Student: The target is the quinol monooxygenase YgiN: MIIDLIKFTAKTDCIDSAIRAMKTQTAQNRRDEGCLMSHVFQSGRNPAELYMLLGWENREALEKHLAAPHDAEFRADMDDKIAGPPEFFDWTQLV

The starting nanobody is: EVQLVESGGGLVQPGGSLRLSCVGSGRTYRSYSLGWYRQAPGQEPEFLARINYFGKATYADSVKGRFTISRDLAKSTVYLQMDYLKPEDTAVYYCNAYNAITGDEAWGQGTQVTVSS

This is the structural model for those sequences.
């Protein structure tokens, strides 16, 4: 399984709209071929810090997702809600 | 770390077009904004265009309307479509990656573009 963890820091006045956009993307991700999990988390310490956790069967599934129109639409929707660039984490699943 | 490889340079007549490609690699590649610069002999490097993760592009005034930057996240590739080329566009063209969170920066080796009548 390929793990893709992404941190978005929302603008203070955009937290709720960012969460709604991420919830919509999560539902669309779960319909993508080879999507094993798609979850959204909010930091308990900083409500503007939002995380998307994705699991893909293989790299081909991830690449199809990155090319999907709904992913491009999600990126366009998030642009004006996020304070800076997203952070991508390089994680290896151990168990 | 990100590595970049440019291609698509060459010789073209004035008024012609070229499409440059820059293939990126690295596990955090998507965090970087990608840009194009050029440098003619004896001159300072010139910014041309930049595109971020969200697909937002910024252009230098000197190329606005003639050059178009685009990015394919699935292929880890950024493109520079150059139209209506002039002799003044003759330079080595460089791909650049910049991570605003870490400050990390990477450059490609460059590709020569020559516009000659």
């Amino acid at each position: 399984m390929i793990i893709d963890l992404i941190k978005f820091t929302a603008k203070t006045d955009c937290i709720d709209s960012a969460i709604r956009a991420m919830k919509t993307q999560t539902a669309q991700n779960r319909r993508d071929e080879g999507c094993l999990m798609s979850h959204v988390f909010q930091s308990g310490r900083n409500p503007a810090e939002l995380y998307m956790l994705l699991g893909w069967e293989n790299r081909e599934a991830l690449e199809k997702h990155l090319a999907a129109p709904h992913d491009a639409e999600f990126r366009a929707d998030m642009d004006d809600k996020i304070a800076g660039p997203p952070e991508f984490f390089d994680w290896t699943q151990l168990v | 770390e990100v590595q970049l490889v440019e291609s698509g340079g060459g010789l073209v007549q004035p008024g012609g077009s070229l499409r440059l490609s820059c293939v990126g690699s690295g596990r955090t590649y998507r965090s970087y904004s990608l840009g194009w610069y050029r440098q003619a002999p004896g001159q300072e490097p010139e910014f041309l265009a930049r595109i971020n993760y969200f697909g937002k592009a910024t252009y230098a005034d000197s190329v606005k309307g003639r050059f178009t930057i685009s990015r394919d996240l699935a292929k880890s590739t950024v493109y520079l479509q150059m139209d209506y080329l002039k002799p003044e566009d003759t330079a080595v063209y460089y791909c650049n990656a910049y991570n605003a969170i870490t400050g990390d920066e990477a450059w490609g080796q460059g590709t020569q573009v020559t516009v000659s009548s």

Tutor: All structures and effects on binding described here are computed predictions, not laboratory measurements.

Student: Numbering sequentially along each chain, what does the binder mutation Y53R do?

Tutor: Y53, in CDR2, rests against the target's R75, P86 and F88. With arginine, predicted affinity is much lower, and the binder cannot be placed reliably. A likely reason is that it trades an aromatic ring for a positive charge near R75.

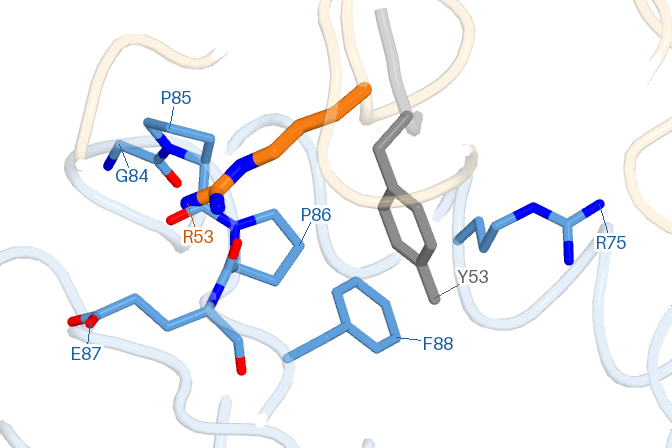
Y53R is laid onto the baseline pose near target R75, P86 and F88, with the old side chain gray, the new one orange and target residues blue. Dashes in these pictures mark polar contacts in a single prediction; the description keeps to bonds found in a majority of the models.

Student: What about Y53T?

Tutor: This replaces the same ring beside target R75, P86 and F88. Predicted binding is reduced, with no dependable pose. Threonine is probably too short to cover that surface.

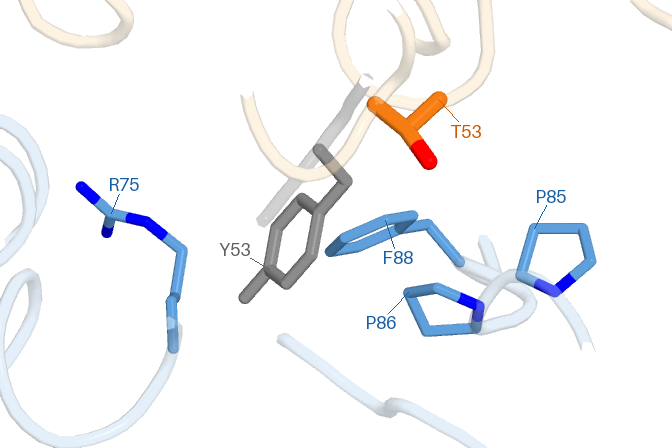
Y53T is shown with target R75, P85, P86 and F88.

Student: And R30L together with F54Y?

Tutor: R30, in CDR1, forms a salt bridge with target D4 and touches L66 and F88. F54, in CDR2, lies against target R75, M78, D79, I82 and P86. The design is predicted to bind far worse, and its placement is uncertain. Either the lost charge or the added hydroxyl could be responsible.

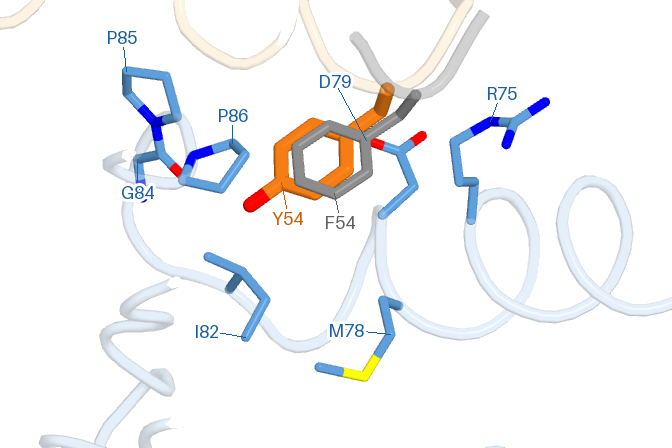
F54Y is overlaid on the baseline pose among target R75, M78, D79, I82 and P86.

Student: How does Y53N fare?

Tutor: Asparagine replaces the tyrosine that meets target R75, P86 and F88. It is computed to be unfavorable, and no clear pose emerges. A small polar group apparently cannot stand in for the ring.

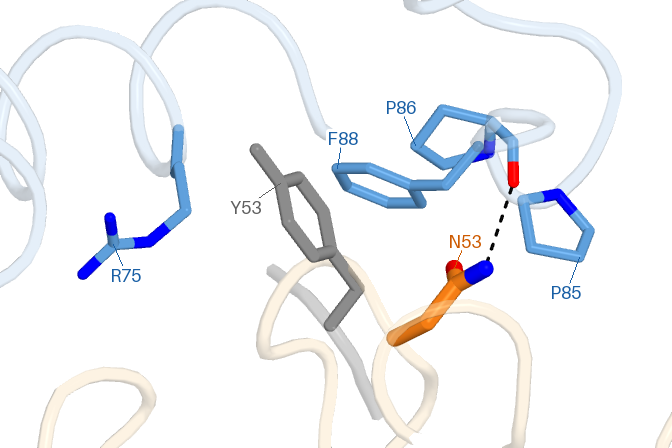
Y53N appears beside target R75, P85, P86 and F88.

Student: What if R27T is paired with Y53E?

Tutor: R27, in CDR1, makes a salt bridge with target D90, while Y53 touches target R75, P86 and F88. Predicted affinity is lower, without a trustworthy pose, so the starting design remains the baseline. Glutamate could in principle pair with R75, but any such gain seems not to cover the loss of both the ring and the bridge.

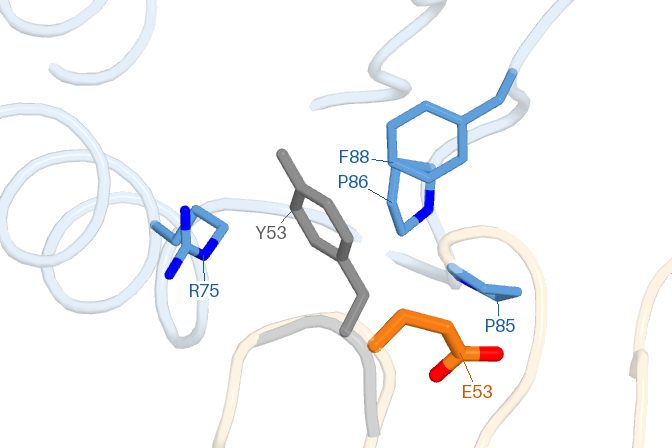
Y53E is drawn with target R75, P85, P86 and F88.

Student: What happens with R27K and I101L?

Tutor: R27 pairs with target D90, and I101, in CDR3, sits against target P85 and E87. Predicted binding is improved, and this becomes the baseline. K27 keeps the salt bridge and L101 keeps the same partners. Elsewhere, binder S31 gains a hydrogen bond to the backbone of target P86, and binder A100 now meets P85. The pair may refine the fit while preserving the chemistry, though neither mutation can be credited alone.

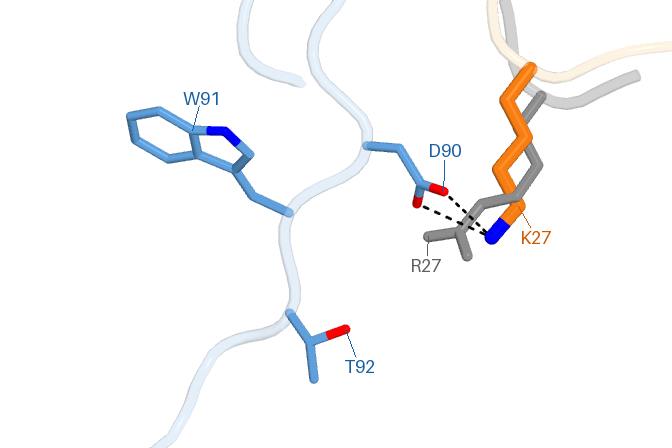
R27K is shown near target D90, W91 and T92.

Student: What does S31G do?

Tutor: S31, in CDR1, makes that hydrogen bond to the backbone of target P86. With glycine, predicted affinity is higher, and the mutation is carried forward. G31 only grazes target P85, P86 and F88, so the contacts do not explain the gain. Perhaps glycine's small size or backbone freedom helps the neighboring residues settle.

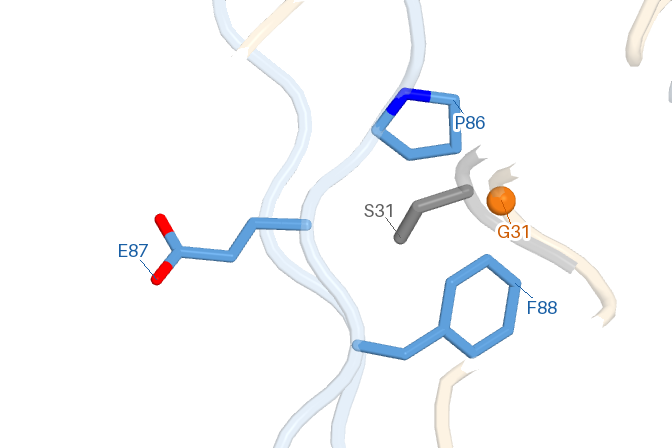
S31G appears with target P86, E87 and F88.

Student: How about T28F with A100G?

Tutor: T28, in CDR1, touches target F88, and A100, in CDR3, touches target P85. The combination is computed to be unfavorable and is not kept. F28 spreads across target F88, F89 and D90, but G100 hardly reaches P85. Losing alanine's methyl group, or loosening CDR3, may outweigh the wider contact.

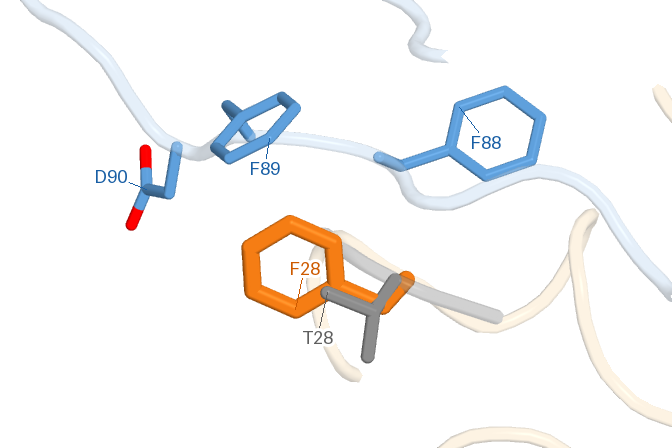
T28F is drawn beside target F88, F89 and D90.

Student: And T28F with N52T?

Tutor: T28 again starts against target F88, while N52, in CDR2, has no consistent target contact. This design is predicted to bind better and becomes the baseline. F28 covers target F88, F89 and D90, T52 still has no steady partner, and binder K56 gains contact with target D79. Since F28 appears in both designs, the difference points to a cost from A100G, a benefit from N52T, or both.

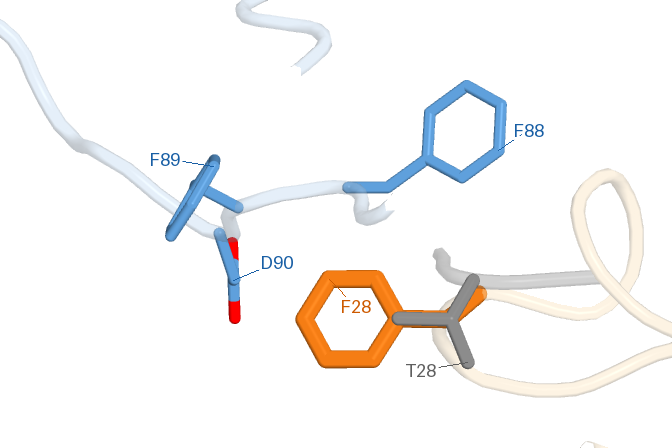
T28F is shown against target F88, F89 and D90.

Student: What comes of L34I?

Tutor: L34, in CDR1, makes no lasting contact with the target. The mutation is computed to be favorable and joins the baseline. I34 makes none either, so the interface offers no direct explanation. A change in the nanobody's own packing might position its loops better.

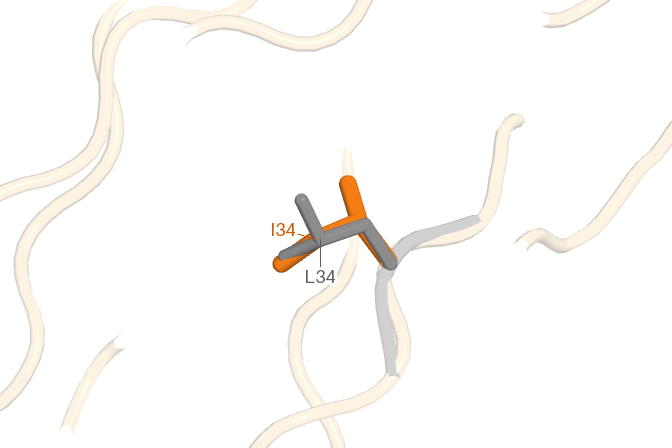
L34I is shown with no target residue close enough to draw.

Student: What about F28I plus R30Y?

Tutor: F28 lies along target F88, F89 and D90, and R30 bridges to target D4 while touching L66 and F88. Predicted binding is greatly reduced, and the binder has no reliable placement. Tyrosine cannot supply arginine's charge, which is a plausible cause, although losing the ring at 28 may contribute.

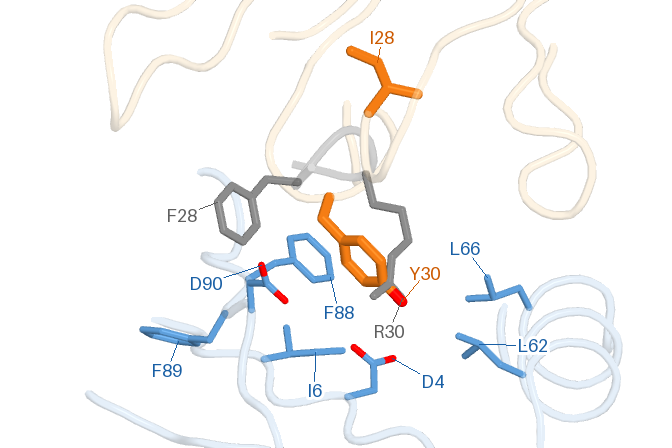
R30Y and F28I are laid onto the baseline pose near target D4, L66, F88, F89 and D90.

Student: How do F28Y and L101V compare with the baseline?

Tutor: F28 contacts target F88, F89 and D90, and L101 contacts target P85 and E87. Predicted affinity is lower. Both new residues keep those partners, leaving the cause unclear. The shorter valine may fit less snugly, or the tyrosine hydroxyl may be costly to accommodate.

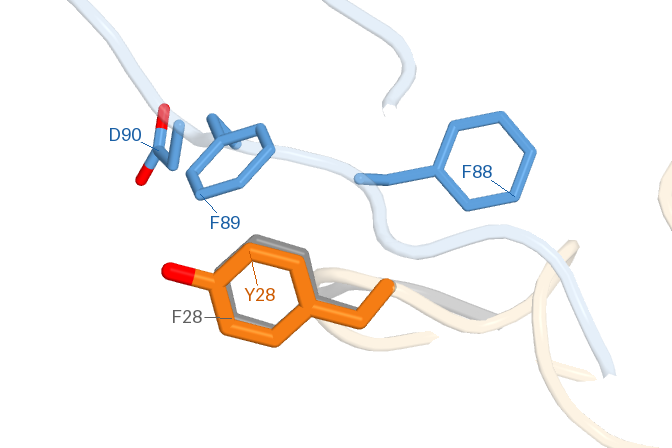
F28Y appears with target F88, F89 and D90.

Student: And G31P with L101I?

Tutor: G31 just brushes target P85, P86 and F88, while L101 rests on P85 and E87. The design is predicted to bind worse. P31 presses against target P86 and F88 and I101 keeps leucine's partners, but binder Y53 loses a contact it has with target F8 in the baseline. Proline may shift the nearby packing, though the return to isoleucine could also matter.

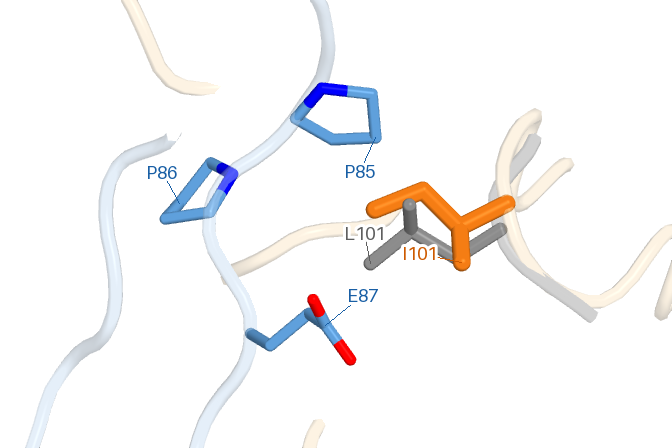
L101I is drawn with target P85, P86 and E87.

Student: What does Y53N do alongside F54L?

Tutor: Y53 meets target F8, R75, P86 and F88, and F54 meets target R75, M78, D79, I82 and P86. The pair is computed to be strongly unfavorable, with no convincing pose. Removing both adjacent rings probably strips away much of the interface's central packing.

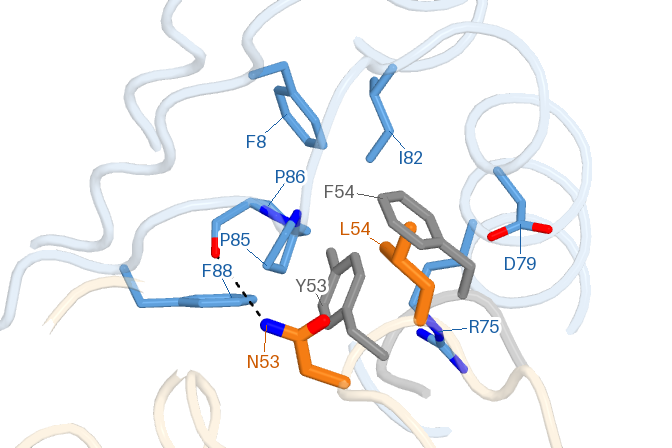
F54L and Y53N are shown among target F8, R75, D79, I82, P86 and F88.

Student: What about G31Y and F54Y?

Tutor: G31 scarcely contacts target P85, P86 and F88, while F54 nestles among target R75, M78, D79, I82 and P86. Predicted affinity is far lower, and the pose is unresolved. Tyrosine may be too bulky at 31, or its hydroxyl may suit the surroundings of 54 poorly. Both designs containing F54Y carry another mutation, so its own effect is unknown.

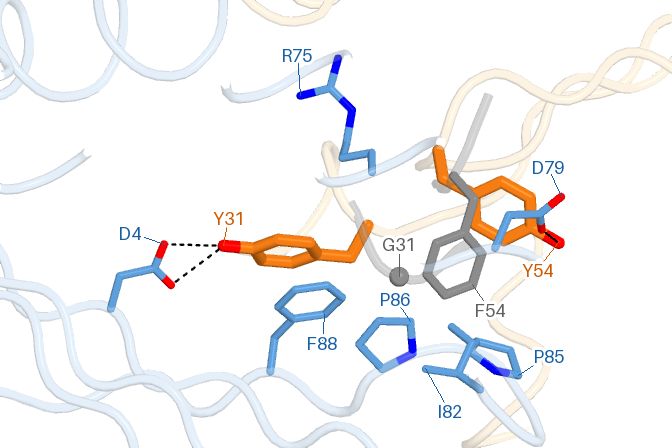
F54Y and G31Y appear near target D4, R75, D79, I82, P86 and F88.

Student: What does R30Y do by itself?

Tutor: It replaces the arginine that pairs with target D4 and leans on L66 and F88. Predicted binding is sharply reduced, with no dependable pose, so this mutation is damaging even without F28I. The likely need is a long, positively charged side chain that reaches D4, which also fits the design containing R30L.

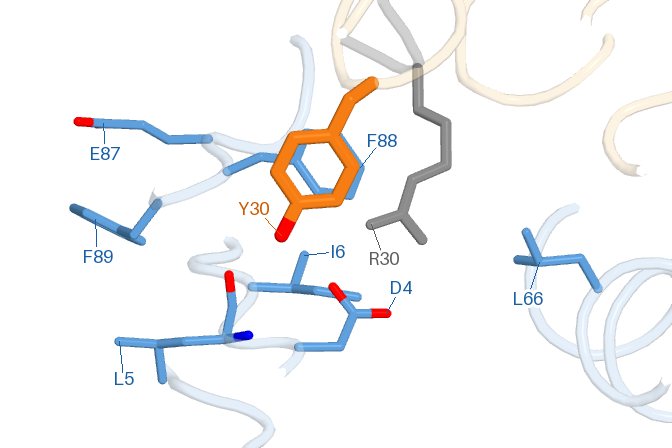
R30Y is overlaid on the baseline pose near target D4, I6, L66 and F88.

Student: And F54L alone?

Tutor: F54 sits against target R75, M78, D79, I82 and P86. The leucine design is predicted to bind worse. L54 no longer reaches M78, and other contacts disappear: binder Y53 with target F8, binder A74 with target L66, and binder A100 with target P85. Hydrophobicity alone seems insufficient, and the larger ring may help seat the whole binder.

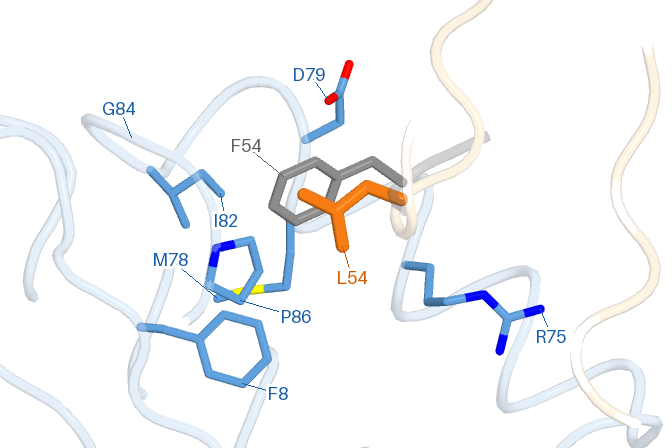
F54L is shown with target F8, R75, M78, D79, I82 and P86.

Student: Which design is best overall?

Tutor: It is the baseline carrying R27K, T28F, S31G, L34I, N52T and I101L. Its predicted affinity is much higher than that of the starting nanobody, and its interface is modelled with confidence.

Its sequence is: EVQLVESGGGLVQPGGSLRLSCVGSGKFYRGYSIGWYRQAPGQEPEFLARITYFGKATYADSVKGRFTISRDLAKSTVYLQMDYLKPEDTAVYYCNAYNALTGDEAWGQGTQVTVSS

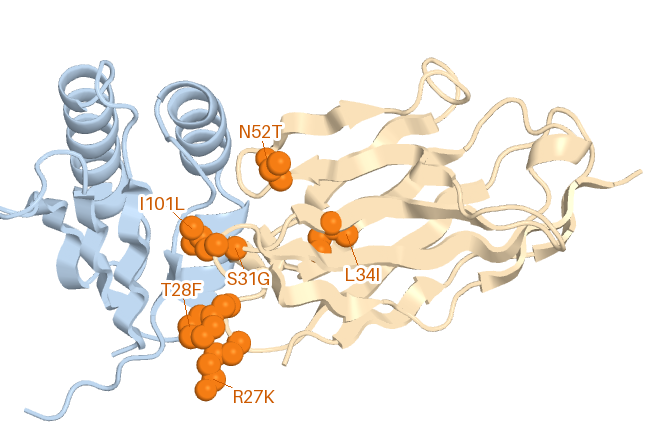
The final complex shows the target in pale blue and the binder in pale orange, with side chains that differ from the start as orange spheres.

Student: What does this target want from a binder?

Tutor: The predictions favor two adjacent aromatic rings and a well-placed positive charge. Binder Y53 covers target F8, R75, P86 and F88. Binder F54 fits between the target's helix residues R75, M78 and D79 and its loop residues I82 and P86. Binder R30 forms the salt bridge with target D4. Single mutations support all three positions.

Around them, the predictions favor lysine at binder position 27 beside target D90, phenylalanine at 28 along target F88 to D90, and alanine at 100 and leucine at 101 against target P85. These preferences, like threonine at 52, come from paired mutations and are less certain. Glycine at 31 and isoleucine at 34 each improve predicted binding with little or no target contact.

The changes to avoid are small polar or charged residues at binder position 53, leucine in place of the ring at 54, and loss of the charge at 30. Tyrosine at 54, proline or tyrosine at 31, and glycine at 100 also deserve caution, although each appears only in combination with another mutation.